Designing a minibinder against peptide deformylase

Peptide deformylase is the bacterial enzyme that removes the formyl group from newly made proteins. The site considered here combines a partly hydrophobic helical surface with neighboring loops that carry acidic side chains.

Target sequence: MAILKIAQMGNPVLRRKADPVPVKSIKSPMVQRFIDDLVETMREYHGVGLAAPQVHESLQVLVIEAQENPRYPQVPNIPLTVLINPTVELVSQDMEQDWEGCLSIPDIRGKVPRHREVRVRAYDREGKPLDFSAKDFFARVIQHESDHLQGILFLDRMPRLDTLTYLAEYQRYWVKE

Starting binder, 63 residues: NKRKEYIERLESIAEILKGPGEPGKFFSKEAKEFLKEIKKEDPELYEEFVKENKKEIEKLKKQ

A model of the two together, with the target as the first chain:
């Protein structure tokens, strides 16, 4: 298993629309090794989510996990979730602002409005169809990661930039709220 | 058998490379390394794959 290099904002790969993974190829050794390396990369950098474009692969693969994460110490647990070729339907019009960060935009935080509830259709890493609803933090992470597959960064979702904040200032003034 | 396994893995490489995007460093390296193995272990299968997938092979060479 290897730690993959993180693409930083400004790299054109982060602005492309990612290709679907051919469903018949999901279980191939090459795709399975990629998923393993993507998960290990997310864990190494203490991310709660990571999308394939963030490691220079323009494919519709994302991973999510939140278990005692030092970057997000107050978030609910989310078991390791692999979504391939996801579609995300907005179930609720209710939006909530909360702080987000991104491994591809280091040391920057911002308040981002996200829908509180989404419905997700995808394939898991065994190539089986998934169809489920997600709420709150899980819905937020899914929307954040699926945006990467569309070439969208969290900065694009901010209606105003007045909460754009360096990590040190975020930790000093905002993390306790 | 081993040849059947090789064929299935080659088909997956071709399917991924047929996508409109370019492969990144991970998939390019994996594909190139497997093609080197096939060329050594089953040169007949290698030659047939390259002949039938010229466009996909060109994508790999650009990486």
């Amino acid at each position: 298993m290897a730690i993959l290099k993180i693409a930083q904002m400004g790299n054109p790969v982060l602005r492309r629309k990612a290709d679907p993974v051919p469903v018949k190829s999901i279980k191939s050794p090459m795709v399975q090794r990629f998923i393993d390396d993507l998960v290990e990369t997310m864990r190494e950098y203490h991310g709660v989510g990571l999308a394939a474009p963030q490691v220079h692969e323009s494919l519709q693969v994302l991973v999510i996990e939140a278990q005692e994460n030092p970057r997000y110490p107050q978030v609910p647990n989310i078991p390791l979730t692999v979504l391939i070729n996801p579609t995300v339907e907005l179930v609720s019009q209710d939006m909530e602002q909360d702080w987000e960060g991104c491994l591809s935009i280091p040391d920057i935080r911002g308040k981002v409005p996200r829908h509180r509830e989404v419905r997700v259709r995808a394939y898991d890493r065994e190539g089986k169809p998934l169809d489920f609803s997600a709420k709150d933090f899980f819905a937020r992470v899914i929307q954040h990661e699926s945006d990467h597959l569309q070439g969208i960064l969290f900065l694009d979702r901010m209606p105003r930039l007045d909460t754009l904040t360096y990590l040190a200032e975020y930790q000093r003034y905002w993390v306790k709220e | 058998n081993k040849r059947k396994e090789y064929i299935e893995r080659l088909e997956s490489i071709a399917e991924i490379l047929k996508g409109p995007g370019e492969p990144g460093k991970f998939f390019s390296k994996e594909a190139k390394e497997f093609l080197k193995e096939i060329k050594k272990e089953d040169p007949e299968l290698y030659e047939e794959f390259v002949k039938e997938n010229k466009k996909e092979i060109e994508k790999l060479k650009k990486q």

Initially, binder F26 and F27 cover a patch formed by target M30, V31, R33, F34 and L59. The binder backbone from G24 to F27, where a loop enters helix 2, hydrogen-bonds to target E57, and binder E30 forms a salt bridge with target R33.

All structures and binding outcomes here are computed predictions, not measurements. Each mutant is compared with the reference, meaning the best design so far, and its substitutions carry forward only if it becomes the new reference.

1. The R9H/F26M/F27L form of the binder is predicted to grip the target far less tightly. H9 removes a charge repulsion with target R33, but M26 loses packing against target E57 and L27 no longer reaches target V31. Binder K25 also loses its backbone hydrogen bond, and these losses may together outweigh the relief.

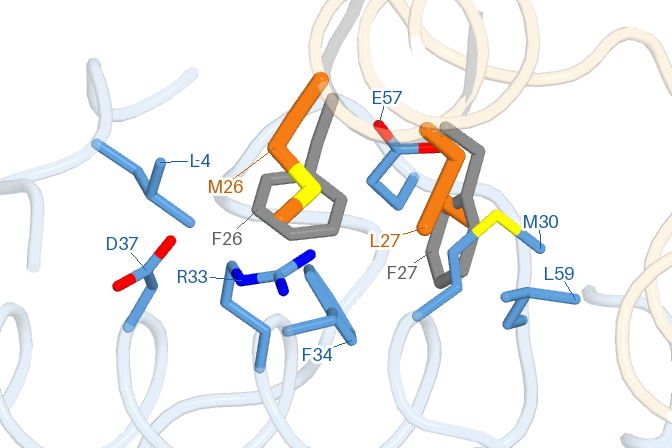
F27L and F26M near target M30, F34 and E57, with old side chains gray, new ones orange and target residues blue. The close-ups each come from a single predicted structure, whose polar contacts are dashed; the discussion ignores those that don't recur across predictions.

2. I13L/F27L/E30D leaves the design about as good a binder in the model, so the reference stays. L13 still touches target M30, D30 keeps the salt bridge, and binder I16 gains contact with target P22. L27 keeps its backbone bond but packs only against target M30, suggesting that a ring here is dispensable.

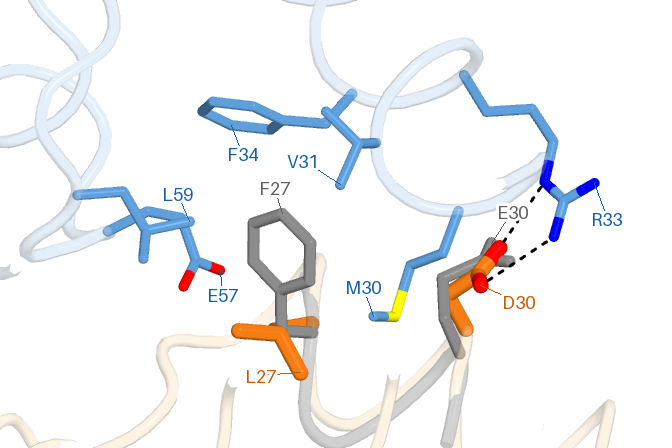
F27L and E30D beside target M30, R33 and F34.

3. The predicted effect of S12Q/P23R/G24N on binding is strongly detrimental. In the reference, S12 rests against target S25, P23 grazes target E57, and G24 bonds to that glutamate through its backbone. The mutant cannot be placed reliably, possibly because the loop needs a backbone shape that glycine adopts easily.

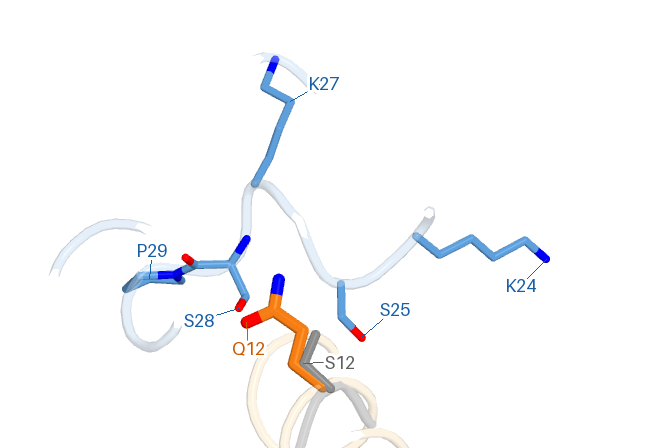
S12Q overlaid on the reference pose, near target S25, S28 and P29.

4. Applied to the reference, P20K/K25Q/F27H strongly disfavors modelled binding. No dependable binding pose emerges. The substitutions remove a rigid proline beside target D19, alter the start of helix 2 and make a side chain in the hydrophobic patch more polar, any of which could contribute.

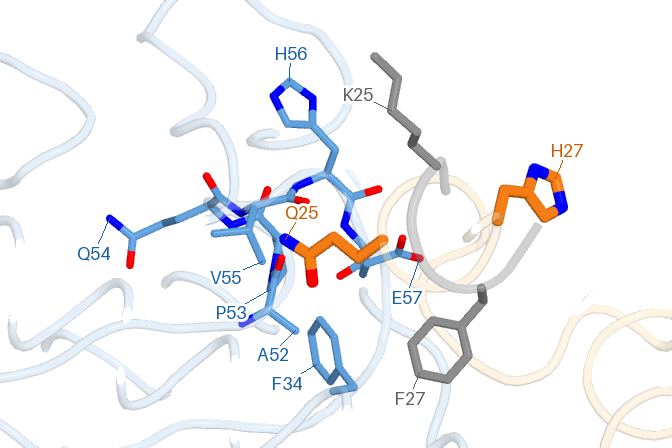
F27H and K25Q overlaid on the reference pose, near target F34, H56 and E57.

5. The R9G/E15Y/F26S mutant is expected to hold the target much more loosely, and its placement is uncertain. Binder R9 and E15 originally lie against target P29 and P22. Glycine may destabilize helix 1, while serine probably cannot replace the ring covering target R33 and F34.

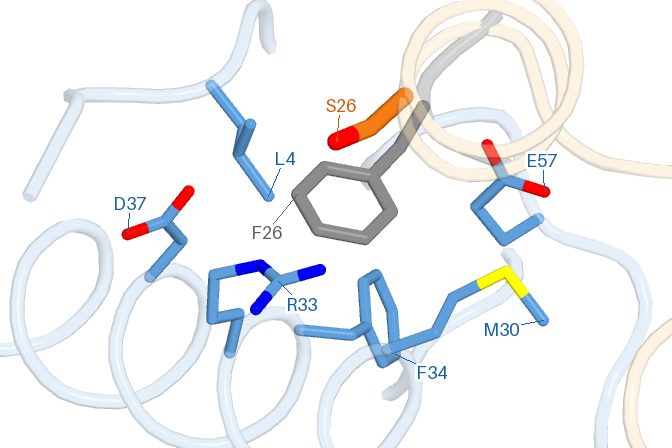
F26S overlaid on the reference pose, near target R33, F34 and E57.

6. R9Q/F26E/E30I yields a much weaker predicted binder. Q9 still touches target P29, but E26 leaves target R33 and F34 to lie against target L4 and E57. I30 trades its salt bridge for packing, and binder F27 loses target V31 and F34. New contacts, including a salt bridge from binder E33 to target R33, apparently cannot compensate.

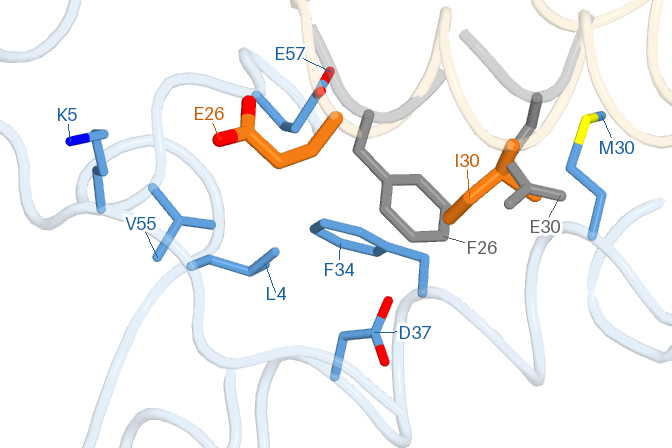
F26E and E30I among target L4, M30, F34 and E57.

7. The computed effect of I13V/G24Y/A31M on binding is highly unfavorable, with no trustworthy pose. In the reference, binder I13 packs against target M30 and binder A31 just brushes it. Resizing both may spoil that fit, and tyrosine may distort the turn beside target E57.

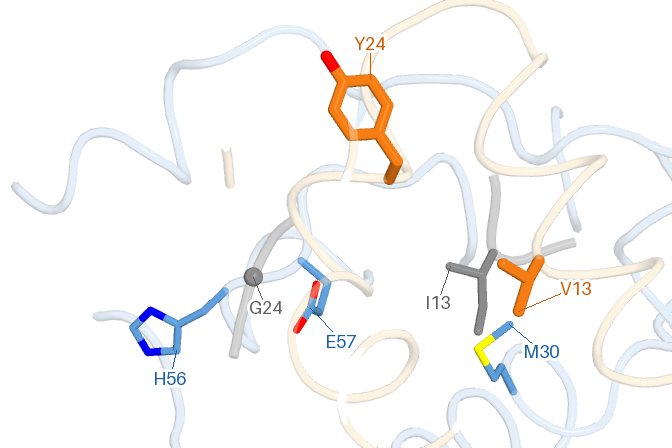
I13V and G24Y near target M30, H56 and E57.

8. Introduced into the reference, R9E/S12T/G21N favors predicted binding, and this mutant becomes the new reference. E9 replaces a positive charge near target R33 and hydrogen-bonds to target S28 and the backbone of target M30. T12 adds a hydrogen bond to target S25. N21 keeps glycine's backbone bond to target D19, adds bonds to that aspartate and the backbone of target K17, and touches target S58. All three plausibly help by pairing with polar groups, though their shares cannot be separated.

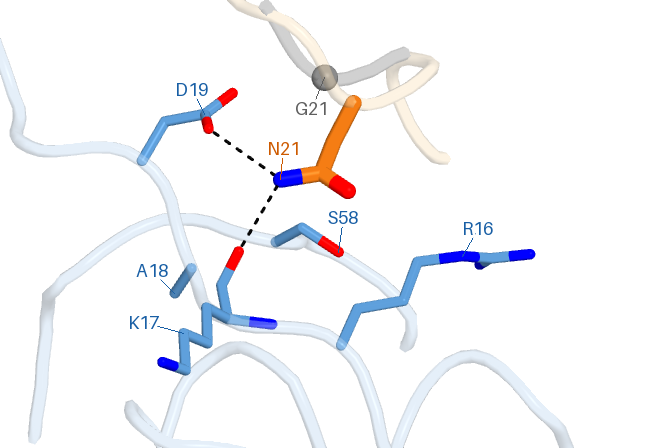
G21N beside target K17, D19 and S58.

9. The Y6D/K25P/F27I form is predicted to grip more tightly and takes over as the reference. P25, which has no amide hydrogen, exchanges a backbone bond to target E57 for packing against target H56, and may steady the start of helix 2. I27 gives up target V31 and F34 but retains target M30, E57 and L59. Binder E9 shifts its packing from target M30 to P29, while position 6 makes no lasting contact before or after.

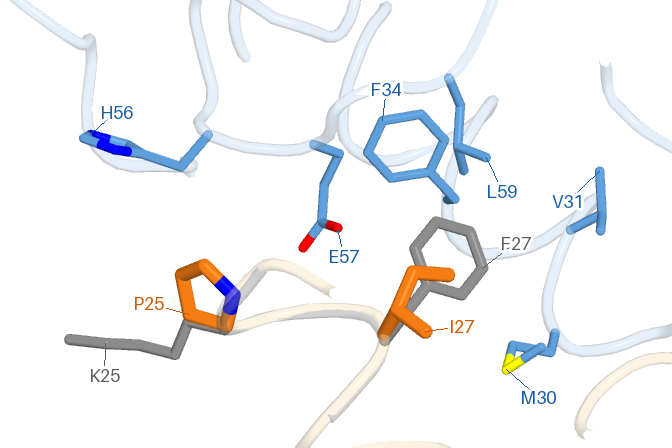
F27I and K25P near target M30, H56, E57 and L59.

10. N21G/P23S/P25K leaves a far weaker binder in the model. G21 loses the hydrogen bonds around target K17 and D19, and binder E9 lets go of target S28 and P29. S23, like the proline before it, hardly meets target E57. K25 regains its backbone bond in place of the target H56 contact, apparently too little to offset the losses.

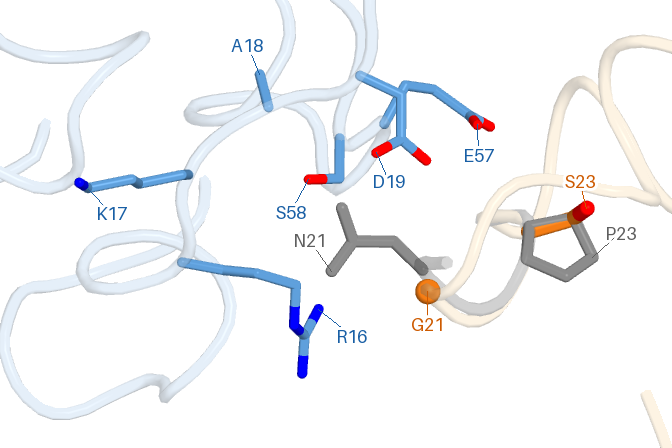
N21G and P23S near target K17, D19 and E57.

11. The effect of P20S/G24T/E30R on predicted binding is severely detrimental, and the model finds no convincing pose. Arginine would put a positive charge where binder E30 pairs with target R33. Replacing the loop's proline and glycine may also disturb contacts with target D19 and E57.

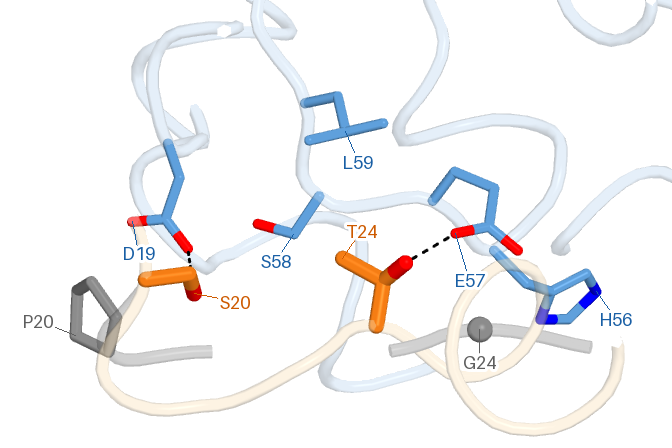
G24T and P20S near target D19, H56 and E57.

12. Applied to the reference, E9Q/I27E/E30K heavily disfavors computed binding. Q9 loses the hydrogen bonds to target S28 and M30. E27 abandons target M30 and sits near the negative target E57, while K30 turns the attraction to target R33 into repulsion. Mismatched charge is a likely cause.

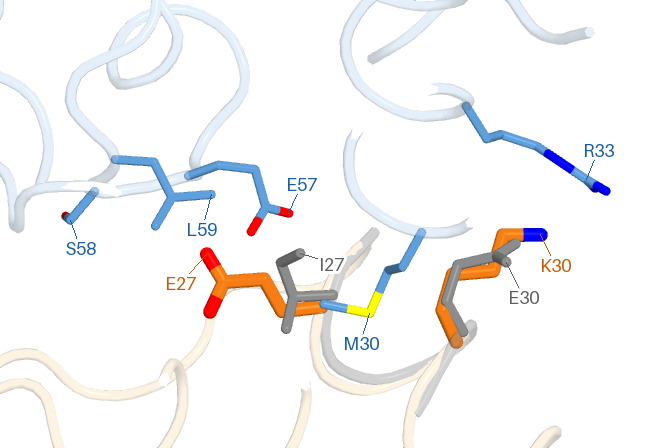
I27E and E30K beside target M30, R33 and E57.

13. The N21K/I27F/E33K mutant is expected to grip less tightly. K21 forms a salt bridge with target D19 and still bonds to the backbone of target K17, but asparagine's hydrogen bonds to that aspartate disappear, as does packing by binder P20. F27 recovers target V31 and F34, and binder position 33 still has no stable contact. The loop's fit seems to matter more than the extra packing.

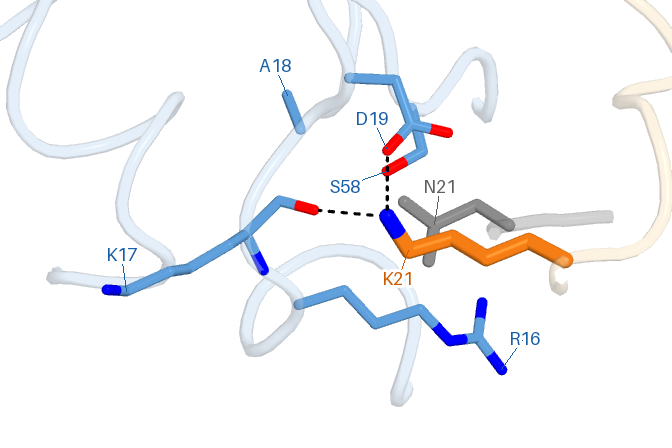
N21K beside target R16, K17 and D19.

14. I16L/N21A/F26A makes a much poorer predicted binder, with no reliable placement. Binder I16 has only glancing contacts in the reference, so the alanines are likelier causes. They remove the amide that bonds to target K17 and D19 and the ring that covers target R33 and F34.

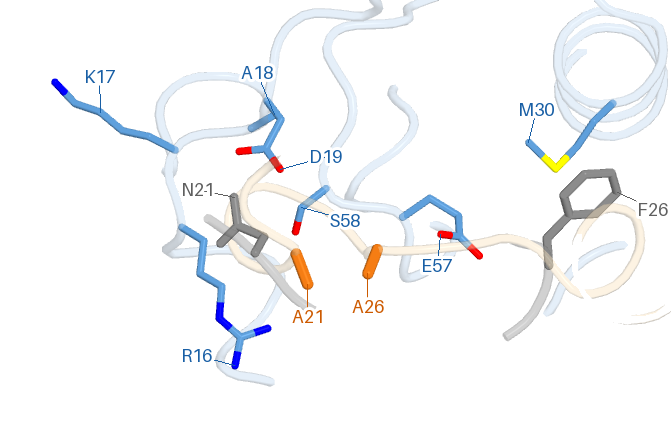
N21A and F26A overlaid on the reference pose, near target K17, D19 and E57.

15. The modelled effect of E9D/P25G/F26L on binding is sharply negative, and the pose is unresolved. Aspartate may be too short to bond to target S28 and M30, glycine may loosen the helix start beside target H56, and leucine lacks a flat face for target R33 and F34.

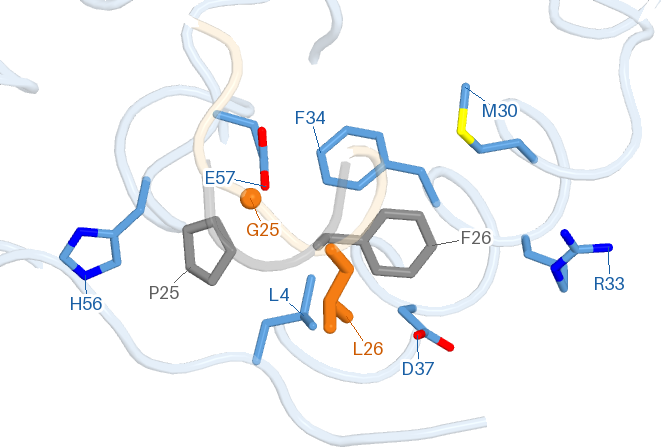
F26L and P25G overlaid on the reference pose, near target R33, F34 and H56.

16. Made in the reference, E9A/G24L/F26K greatly disfavors predicted binding. Without a credible pose, the reasons are tentative. A9 cannot make glutamate's hydrogen bonds, L24 may strain the turn at target E57, and K26 would bring positive charge toward target R33.

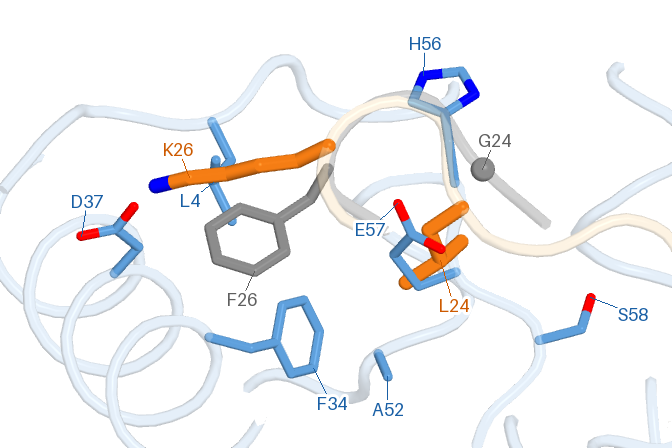
F26K and G24L overlaid on the reference pose, near target F34, H56 and E57.

17. The E9Q/I13M/P20V form is computed to hold the target far less tightly. Q9 loses its hydrogen bonds and only skims target P29, and binder T12 loses its bond to target S25. M13 still meets target M30, while V20 contacts target L59 instead of D19. Weaker anchoring of helix 1 may explain much of the drop.

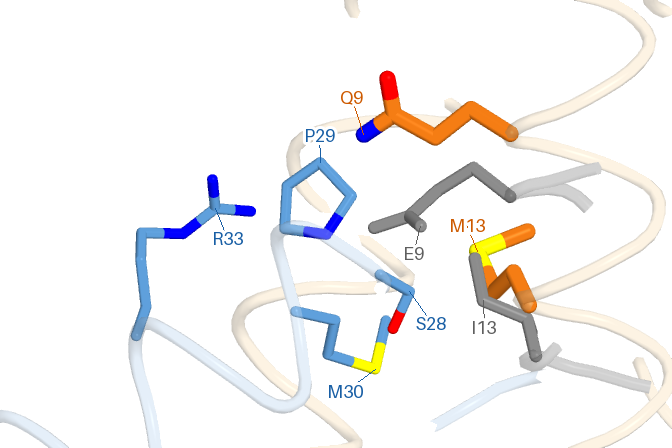
E9Q and I13M near target S28, P29 and M30.

The best design overall is mutant 9, which carries Y6D/R9E/S12T/G21N/K25P/F27I. It is predicted to bind far better than the start, with a confidently modelled interface.

Final sequence: NKRKEDIEELETIAEILKGPNEPGPFISKEAKEFLKEIKKEDPELYEEFVKENKKEIEKLKKQ

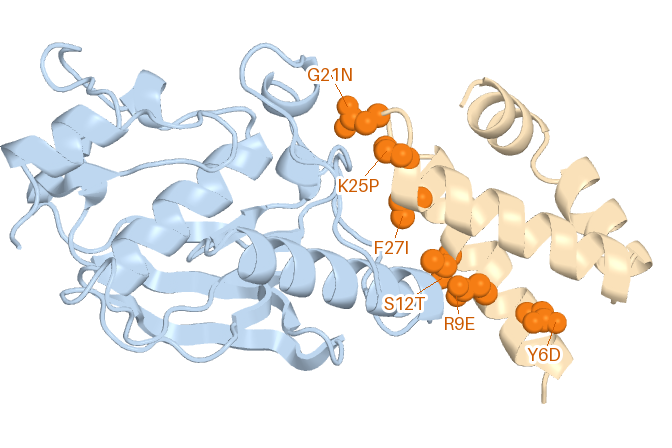
The final complex, with the target pale blue, the binder pale orange and side chains that differ from the start shown as orange spheres.

What does this target want from a binder? Every mutant changes three residues, so preferences at single positions remain inferences. The predictions favor a hydrophobic center, with binder F26 against target R33 and F34, and binder I13 and I27 against target M30. Every mutant replacing F26 fares far worse. Position 27 appears to accept isoleucine, leucine or phenylalanine, whereas histidine and glutamate occur only in much poorer designs.

Around that center, the predictions favor matched polar groups: binder E9 and T12 bonding to target S28 and S25, binder N21 bonding to target K17 and D19, and an acidic residue at binder position 30 facing target R33. They also favor keeping binder P20, G24 and P25, which probably shape the backbone that meets target D19 and E57. They argue against larger residues in place of binder G24, positive charge near target R33, and acidic side chains near target E57.